Designing a nanobody against a Bacillus DUF3221 protein

Target, the DUF3221 domain-containing protein of Bacillus sp. FJAT-22090: MKKISWMKRFVITLLITLFALSGCNPFNSNDIEGSIYKIGENSIKIEVFGDDPEAEYPAYEIFINDDTVFEGTKDGFGELEVGDNVEVWVENKEADEKIAKKISVFVINS

Starting nanobody, numbered sequentially along its chain: EVQLVESGGGVVQPGGSLRLSCVASRIDVILPRMAWYRQTPGNQRDWLATIYINGAADYADSVKGRFTVSRDNAKNTVYLQMNSLRPEDTALYYCRDLLDGYWGQGTLVTVSS

Here is the predicted structure of the unmutated complex.
């Protein structure tokens, strides 16, 4: 490995530096996006959005607690309605019971 | 264990209109994402339209502009408004629950002079 040119090492170093300077945080995206079809005592059930109008898509039950943050067009659990469109961030994506860290309510114009 | 019930089918002349309804047999069942299909003898069921819980809709090209799907969440009912009906629209019409995959029993639409 003694024949690697200084230019090749320079190019590799430059590429690594450029990736570090990008600083993108790919983890800002929501975990679940869809519409509320049922509201429980301390939970919501969401039908997820999808590209195929004939497909059966999973529904998710998302639980709410005192730490859940609300934003968008509504700012509390009591304001939520069936048909509301939401983006949800959960505390643990792999947990059997999903707990909302944040719920953002938005409007879609079609 | 959940039955979907279509209604509103009948006999109409070409150019006529019909409005189909789809309800769940149980009061405690919320209709989720729902679709309308139709079937002629010897053929597969053809997708026509999908209505989402938020009121958005998608249509097959064959019915776009003539058929309108809608929902009334307060009545837990989904509708298919069919206008400018043609003889080729003669079929058995089904609603389907796209969450759990349930089908209704169908309602017959006959378009003939």
């Amino acid at each position: 490995m003694k024949k690697i040119s200084w230019m090749k090492r320079f190019v590799i170093t430059l590429l690594i530096t450029l990736f570090a300077l990008s600083g993108c945080n790919p983890f800002n995206s929501n975990d679940i996006e869809g519409s509320i079809y049922k509201i429980g005592e301390n939970s919501i059930k969401i039908e997820v959005f999808g590209d195929d109008p004939e497909a059966e898509y999973p529904a998710y039950e998302i639980f709410i607690n005192d730490d859940t943050v609300f934003e968008g067009t509504k700012d509390g659990f009591g304001e939520l309605e069936v048909g509301d469109n939401v983006e949800v961030w959960v505390e643990n994506k792999e947990a059997d019971e999903k707990i909302a860290k944040k719920i953002s309510v938005f409007v879609i114009n079609s | 264990e959940v039955q979907l019930v279509e209604s509103g089918g009948g006999v109409v002349q070409p150019g006529g209109s019909l409005r189909l309804s789809c309800v769940a047999s149980r009061i405690d069942v919320i209709l989720p994402r729902m679709a309308w299909y139709r079937q002629t003898p010897g053929n597969q069921r053809d997708w026509l339209a999908t209505i989402y819980i938020n009121g958005a809709a998608d249509y097959a090209d064959s019915v776009k502009g003539r058929f309108t799907v809608s929902r009334d969440n307060a009545k837990n009912t989904v509708y298919l408004q069919m206008n400018s009906l043609r003889p080729e629209d003669t079929a058995l019409y089904y609603c389907r629950d796209l969450l759990d995959g349930y089908w209704g029993q169908g309602t017959l639409v006959t378009v003939s002079s």

Every structure and outcome here is a computed prediction, untested by experiment.

1. Q: How would you categorise Asn54→Asp with Leu99→Met: affinity-enhancing, reducing or neutral? A: Strongly affinity-reducing, by prediction. In CDR2, Asn54 hydrogen-bonds to target Ser35 and Asn85, whereas Asp finds no steady partner. In CDR3, Met99 keeps leucine's contact with target Tyr37 but trades Ala59 for Glu47 and Tyr57. The lost hydrogen bonds are a plausible cause, and the starting design remains the running best.

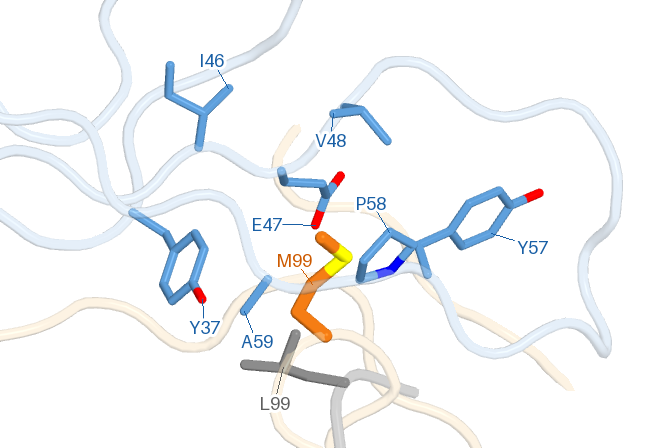
Leu99→Met near target Tyr37, Glu47, Tyr57 and Ala59, with the old side chain gray, the new orange and the target's residues blue. Only one of the repeated predictions is pictured each time, with dashes for its possible hydrogen bonds; only those that persist from model to model count as bonds in the text.

2. Q: Do Ile53→Leu and Leu99→Ala push affinity up or down? A: Far down, the prediction says. Ile53 in CDR2 nestles against target Ser35, Tyr37, Glu47 and Val82, while Leu99 covers Tyr37 and Ala59. The variant cannot be placed reliably, so any explanation is tentative: leucine branches differently from isoleucine, and alanine may be too short.

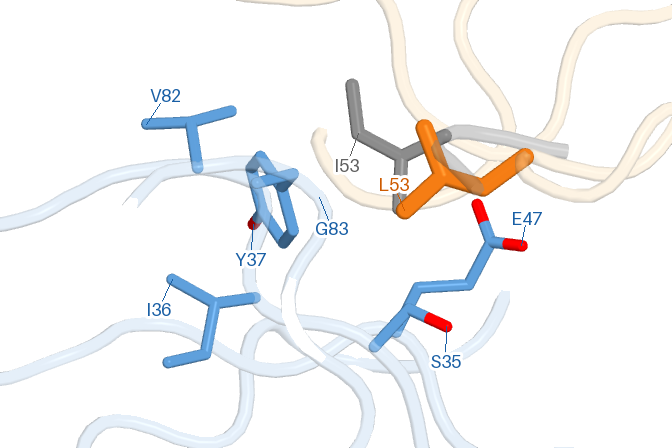
Ile53→Leu beside target Ser35, Tyr37, Glu47 and Val82.

3. Q: What do you predict for complex formation with Leu98→Ile and Leu99→Ile? A: It is predicted to be disfavoured. CDR3 position 98 goes from resting on target Glu54 to grazing Ala55 and Glu56, and position 99 leaves Tyr37 and Ala59 for Glu47. The side chains stay hydrophobic, so shape probably matters.

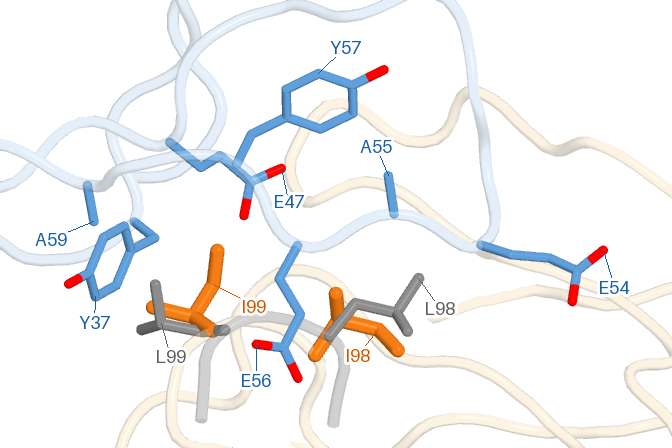
Leu98→Ile and Leu99→Ile among target Tyr37, Glu47, Glu54 and Ala59.

4. Q: Does pairing Tyr52→Met with Ile53→Pro improve binding, or is it a liability? A: It's a serious predicted liability, leaving no trustworthy binding geometry. Tyr52 only brushes target Glu47 and Pro53, but Ile53 makes a backbone hydrogen bond to Glu47. Proline lacks an amide hydrogen and restricts the backbone, which may disrupt this part of CDR2.

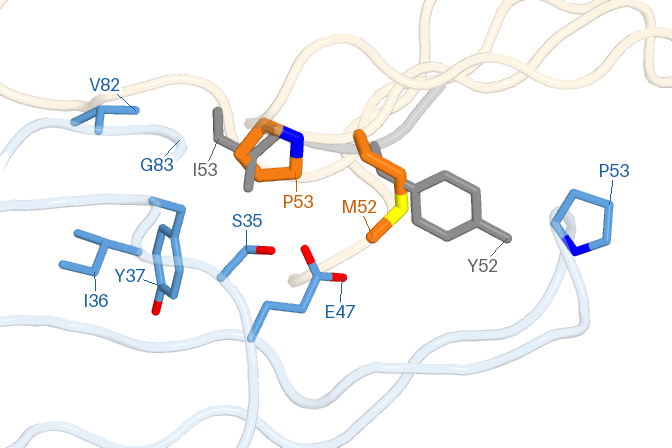
Tyr52→Met and Ile53→Pro near target Tyr37, Glu47 and Pro53.

5. Q: What do Ile30→Pro and Ile53→Val do to the interaction? A: They tighten it in the model. In CDR1, Ile30 merely skims target Tyr37, while proline sits against both Tyr37 and Lys38. Val53 gives up target Val82 but keeps Ser35, Tyr37 and the backbone bond to Glu47, perhaps because it branches like isoleucine. Both changes enter the running best.

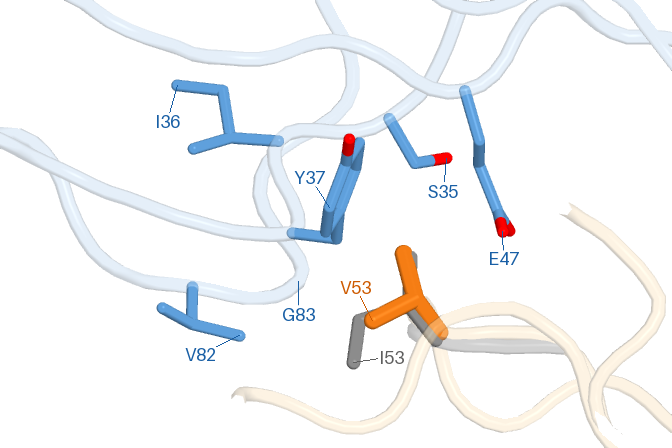
Ile53→Val beside target Ser35, Tyr37, Glu47 and Val82.

6. Q: Are Pro30→Gln and Thr50→Leu together affinity-enhancing, reducing or neutral? A: Affinity-reducing, as computed. Gln30 loses target Lys38 and only grazes Tyr37 and Val82, suggesting that proline's compact ring fits better. In CDR2, Leu50 still meets target Pro53 but cannot make threonine's hydrogen bond to its backbone. Binder Arg33 also loses a salt bridge to target Glu47.

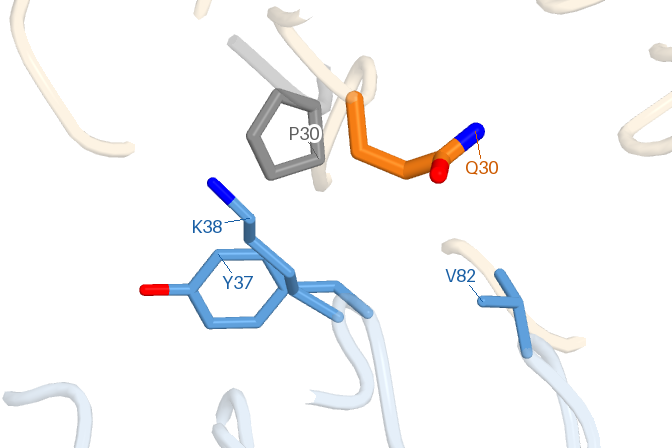
Pro30→Gln near target Tyr37, Lys38 and Val82.

7. Q: In your opinion, which way do Leu98→Ile and Leu99→Glu move affinity? A: Sharply down, by prediction. Position 98 swaps a backbone hydrogen bond with target Tyr57 for contact with Glu54. Glu99 abandons target Tyr37 and Ala59, lying at the edge of Glu56, and binder Arg33 and Arg96 lose their salt bridges. Another carboxylate probably suits this acidic surface poorly.

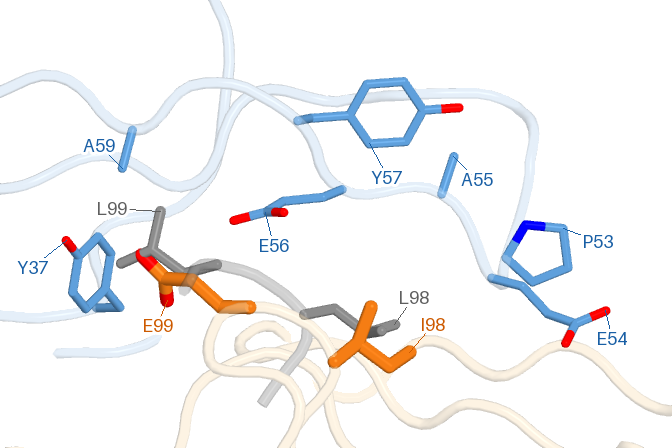
Leu98→Ile and Leu99→Glu among target Tyr37, Glu54, Glu56 and Tyr57.

8. Q: How should Pro32→Tyr and Leu98→Arg affect complex formation? A: It is predicted to be heavily disfavoured. CDR1 position 32 touches target Tyr37 either way, and Arg98 exchanges the backbone bond with Tyr57 for a hydrogen bond to Glu54's backbone. Binder Arg33 and Val53 both lose their backbone bonds to target Glu47, so the bulkier side chains may unseat the centre of the interface.

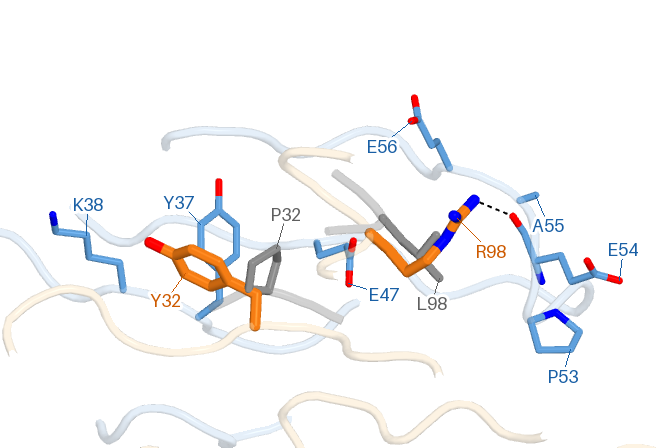
Pro32→Tyr and Leu98→Arg near target Tyr37, Glu47 and Glu54.

9. Q: Are Thr50→Trp and Leu99→Phe an improvement or a liability? A: A large liability in the model. Trp50 spreads across target Gly50 to Pro53 without threonine's hydrogen bond, and Phe99 keeps target Ala59 but loses Tyr37. The binder shifts, and its Arg33 loses the salt bridge to target Glu47. The rings may need more room than is available.

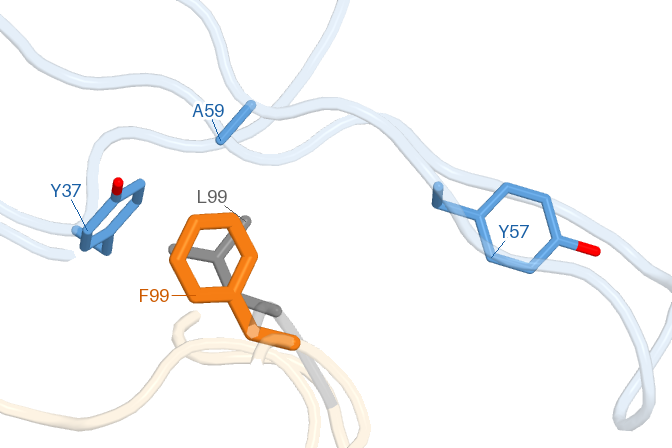
Leu99→Phe beside target Tyr37, Tyr57 and Ala59.

10. Q: What happens to the interaction with Tyr52→Arg and Asp58→Lys? A: It is predicted to tighten. Arg52 replaces tyrosine's glancing contacts with a hydrogen bond to target Gly50's backbone. Also in CDR2, Lys58 bonds to target Asp51's backbone, where aspartate leaned on Pro53. Positive charge plausibly complements this acidic loop, although binder Val53 loses its hold on target Glu47. The running best takes both changes.

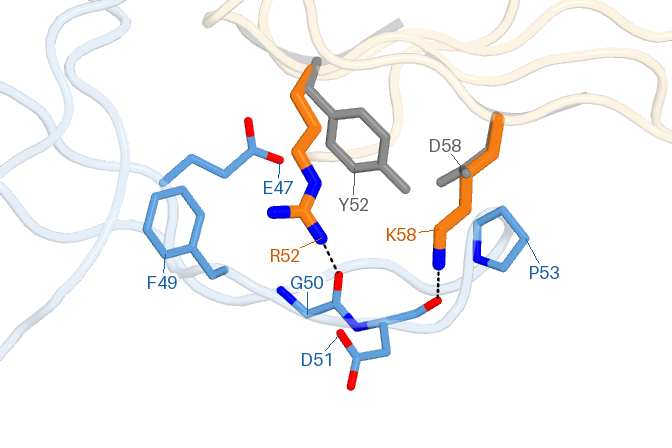
Tyr52→Arg and Asp58→Lys near target Gly50, Asp51 and Pro53.

11. Q: Which category fits Val29→Ser with Gly55→Arg: affinity-enhancing, reducing or neutral? A: Markedly affinity-reducing, by prediction. Neither original residue holds steady contact with the target. Ser29 in CDR1 now reaches target Lys38, and Arg55 in CDR2 reaches Phe49, but binder Pro30 comes off target Tyr37 and Lys38, and Arg33 loses its backbone bond to Glu47. CDR2 may need glycine's flexibility here.

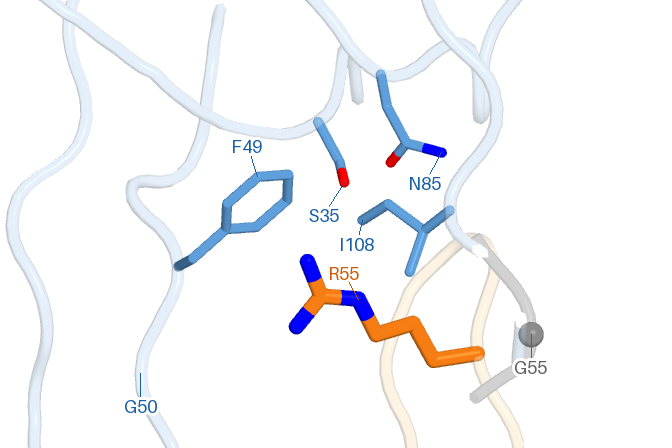
Gly55→Arg near target Ser35, Phe49 and Asn85.

12. Q: Would you expect affinity to go up or down with Val29→Ser and Leu31→Pro? A: Down, as modelled. Position 31 has no lasting target contact before or after. Ser29 touches target Lys38, and binder Asp28 forms a salt bridge with it, but the same Pro30 and Arg33 contacts disappear as in round 11. Proline may be reshaping CDR1.

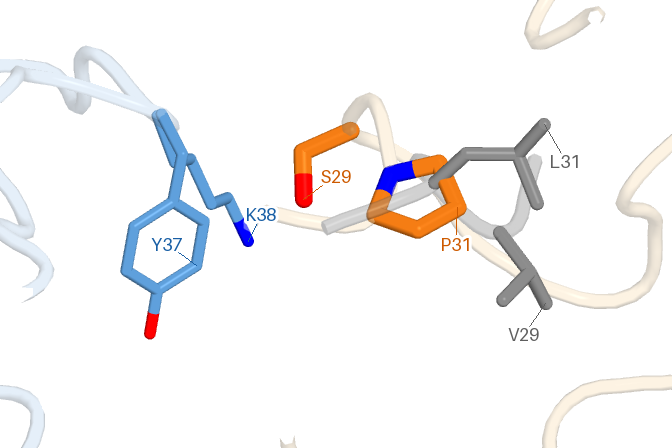
Val29→Ser and Leu31→Pro near target Tyr37 and Lys38, with the old binder laid onto the new pose.

13. Q: What is the outlook for complex formation with Val29→Ser and Ala56→Glu? A: It is predicted to be about unaffected, and the running best stands. Ser29, like valine, makes no steady contact, and Glu56 in CDR2 just skims target Ile108, which alanine does not reach. Serine's apparent harmlessness here suggests that its partner changes drive the losses in rounds 11 and 12.

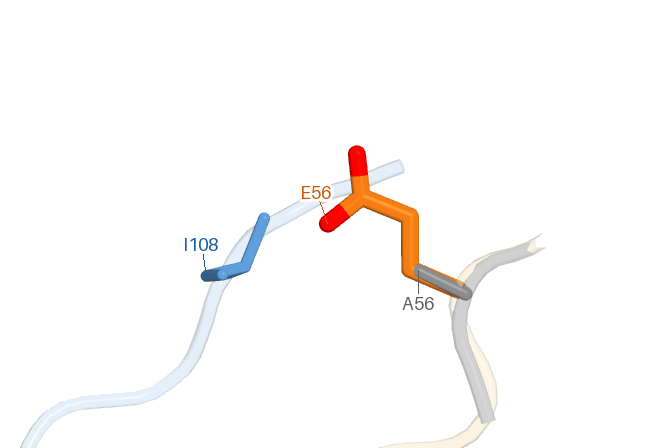
Ala56→Glu beside target Ile108.

14. Q: Does combining Thr50→Ile with Gly101→Arg improve binding, or is it a liability? A: It improves predicted binding. Ile50 forfeits threonine's hydrogen bond but lies against target Asp51 as well as Pro53. In CDR3, Arg101 forms a salt bridge with target Glu56, which glycine hardly contacts. Either could account for the gain, and both join the running best.

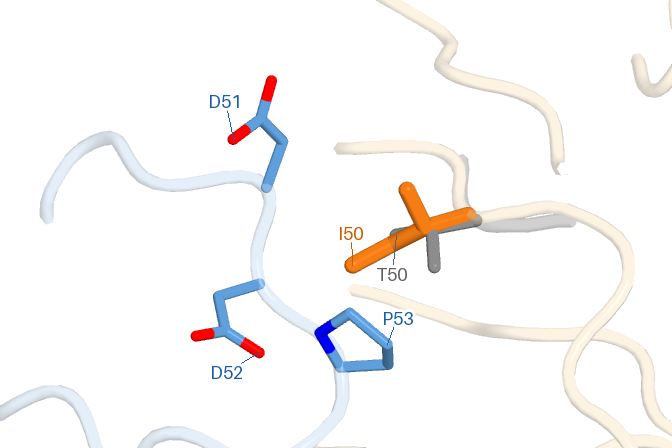
Thr50→Ile beside target Asp51, Asp52 and Pro53.

15. Q: How does the interaction respond to Asn54→Glu and Leu98→Glu? A: It loosens greatly in the prediction, with no dependable placement of the binder. Asn54 supplies hydrogen bonds to target Ser35 and Asn85, and Leu98 rests on target Pro53. Glutamate lacks asparagine's side-chain donor, and the acidic target may repel two more negative charges.

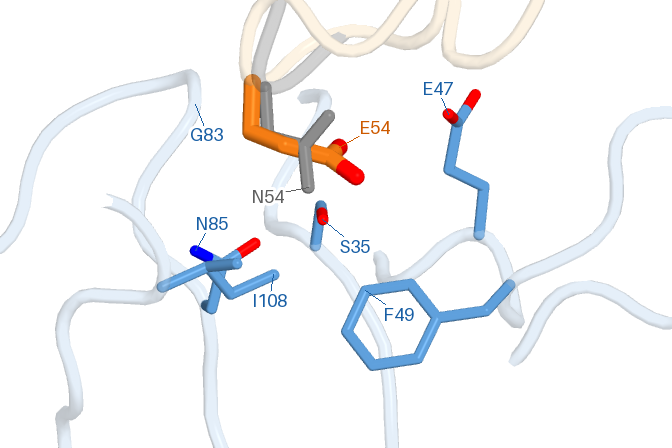
Asn54→Glu near target Ser35 and Asn85, with the variant laid onto the earlier design's pose.

16. Q: How would you class Ile50→Trp with Leu98→Ile: affinity-enhancing, reducing or neutral? A: Severely affinity-reducing, as computed. Both original residues touch target Pro53, and Ile50 also meets Asp51. The variant's position is too uncertain to reveal new contacts, though tryptophan may again crowd the loop.

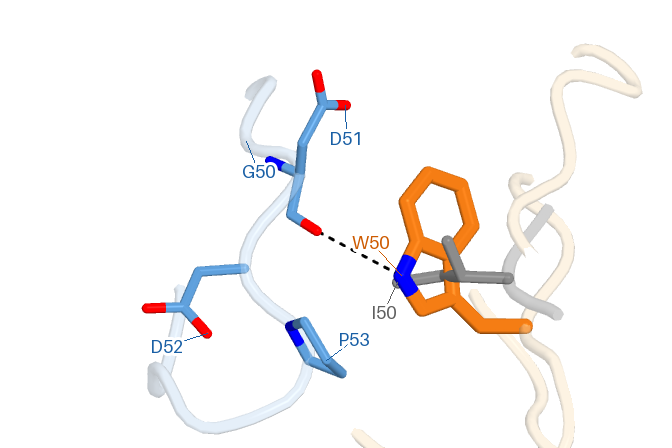
Ile50→Trp beside target Gly50, Asp51, Asp52 and Pro53.

The best design overall comes from round 14 and carries Ile30→Pro, Thr50→Ile, Tyr52→Arg, Ile53→Val, Asp58→Lys and Gly101→Arg. It is predicted to bind far better than the start, with a confidently modelled interface: EVQLVESGGGVVQPGGSLRLSCVASRIDVPLPRMAWYRQTPGNQRDWLAIIRVNGAAKYADSVKGRFTVSRDNAKNTVYLQMNSLRPEDTALYYCRDLLDRYWGQGTLVTVSS

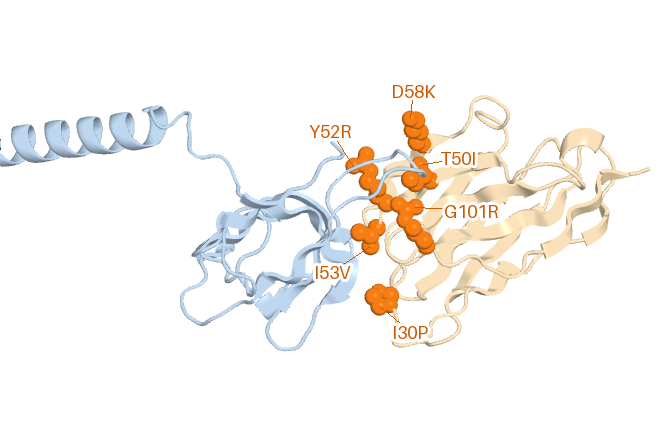
The final complex, with the target pale blue, the binder pale orange and side chains that differ from the start as orange spheres.

Since changes come in pairs, individual preferences are inferences. Against the target's strands, the predictions favour compact nonpolar binder residues around target Tyr37: Pro30, Pro32, Val53 and Leu99. They also favour binder Asn54 for hydrogen bonds to target Ser35 and Asn85, and backbone bonds from binder Arg33 and Val53 to target Glu47.

Along the target's acidic loop, they favour positive charge at binder positions 52, 58 and 101, the last pairing with target Glu56, while binder Trp47, Ile50 and Leu98 surround target Pro53. They weigh against acidic residues at binder positions 54, 98 and 99, large rings at 32, 50 and 99, proline at 31 or 53, and arginine at 55. Even conservative replacements for Leu98 or Leu99 appear only in designs predicted to bind worse.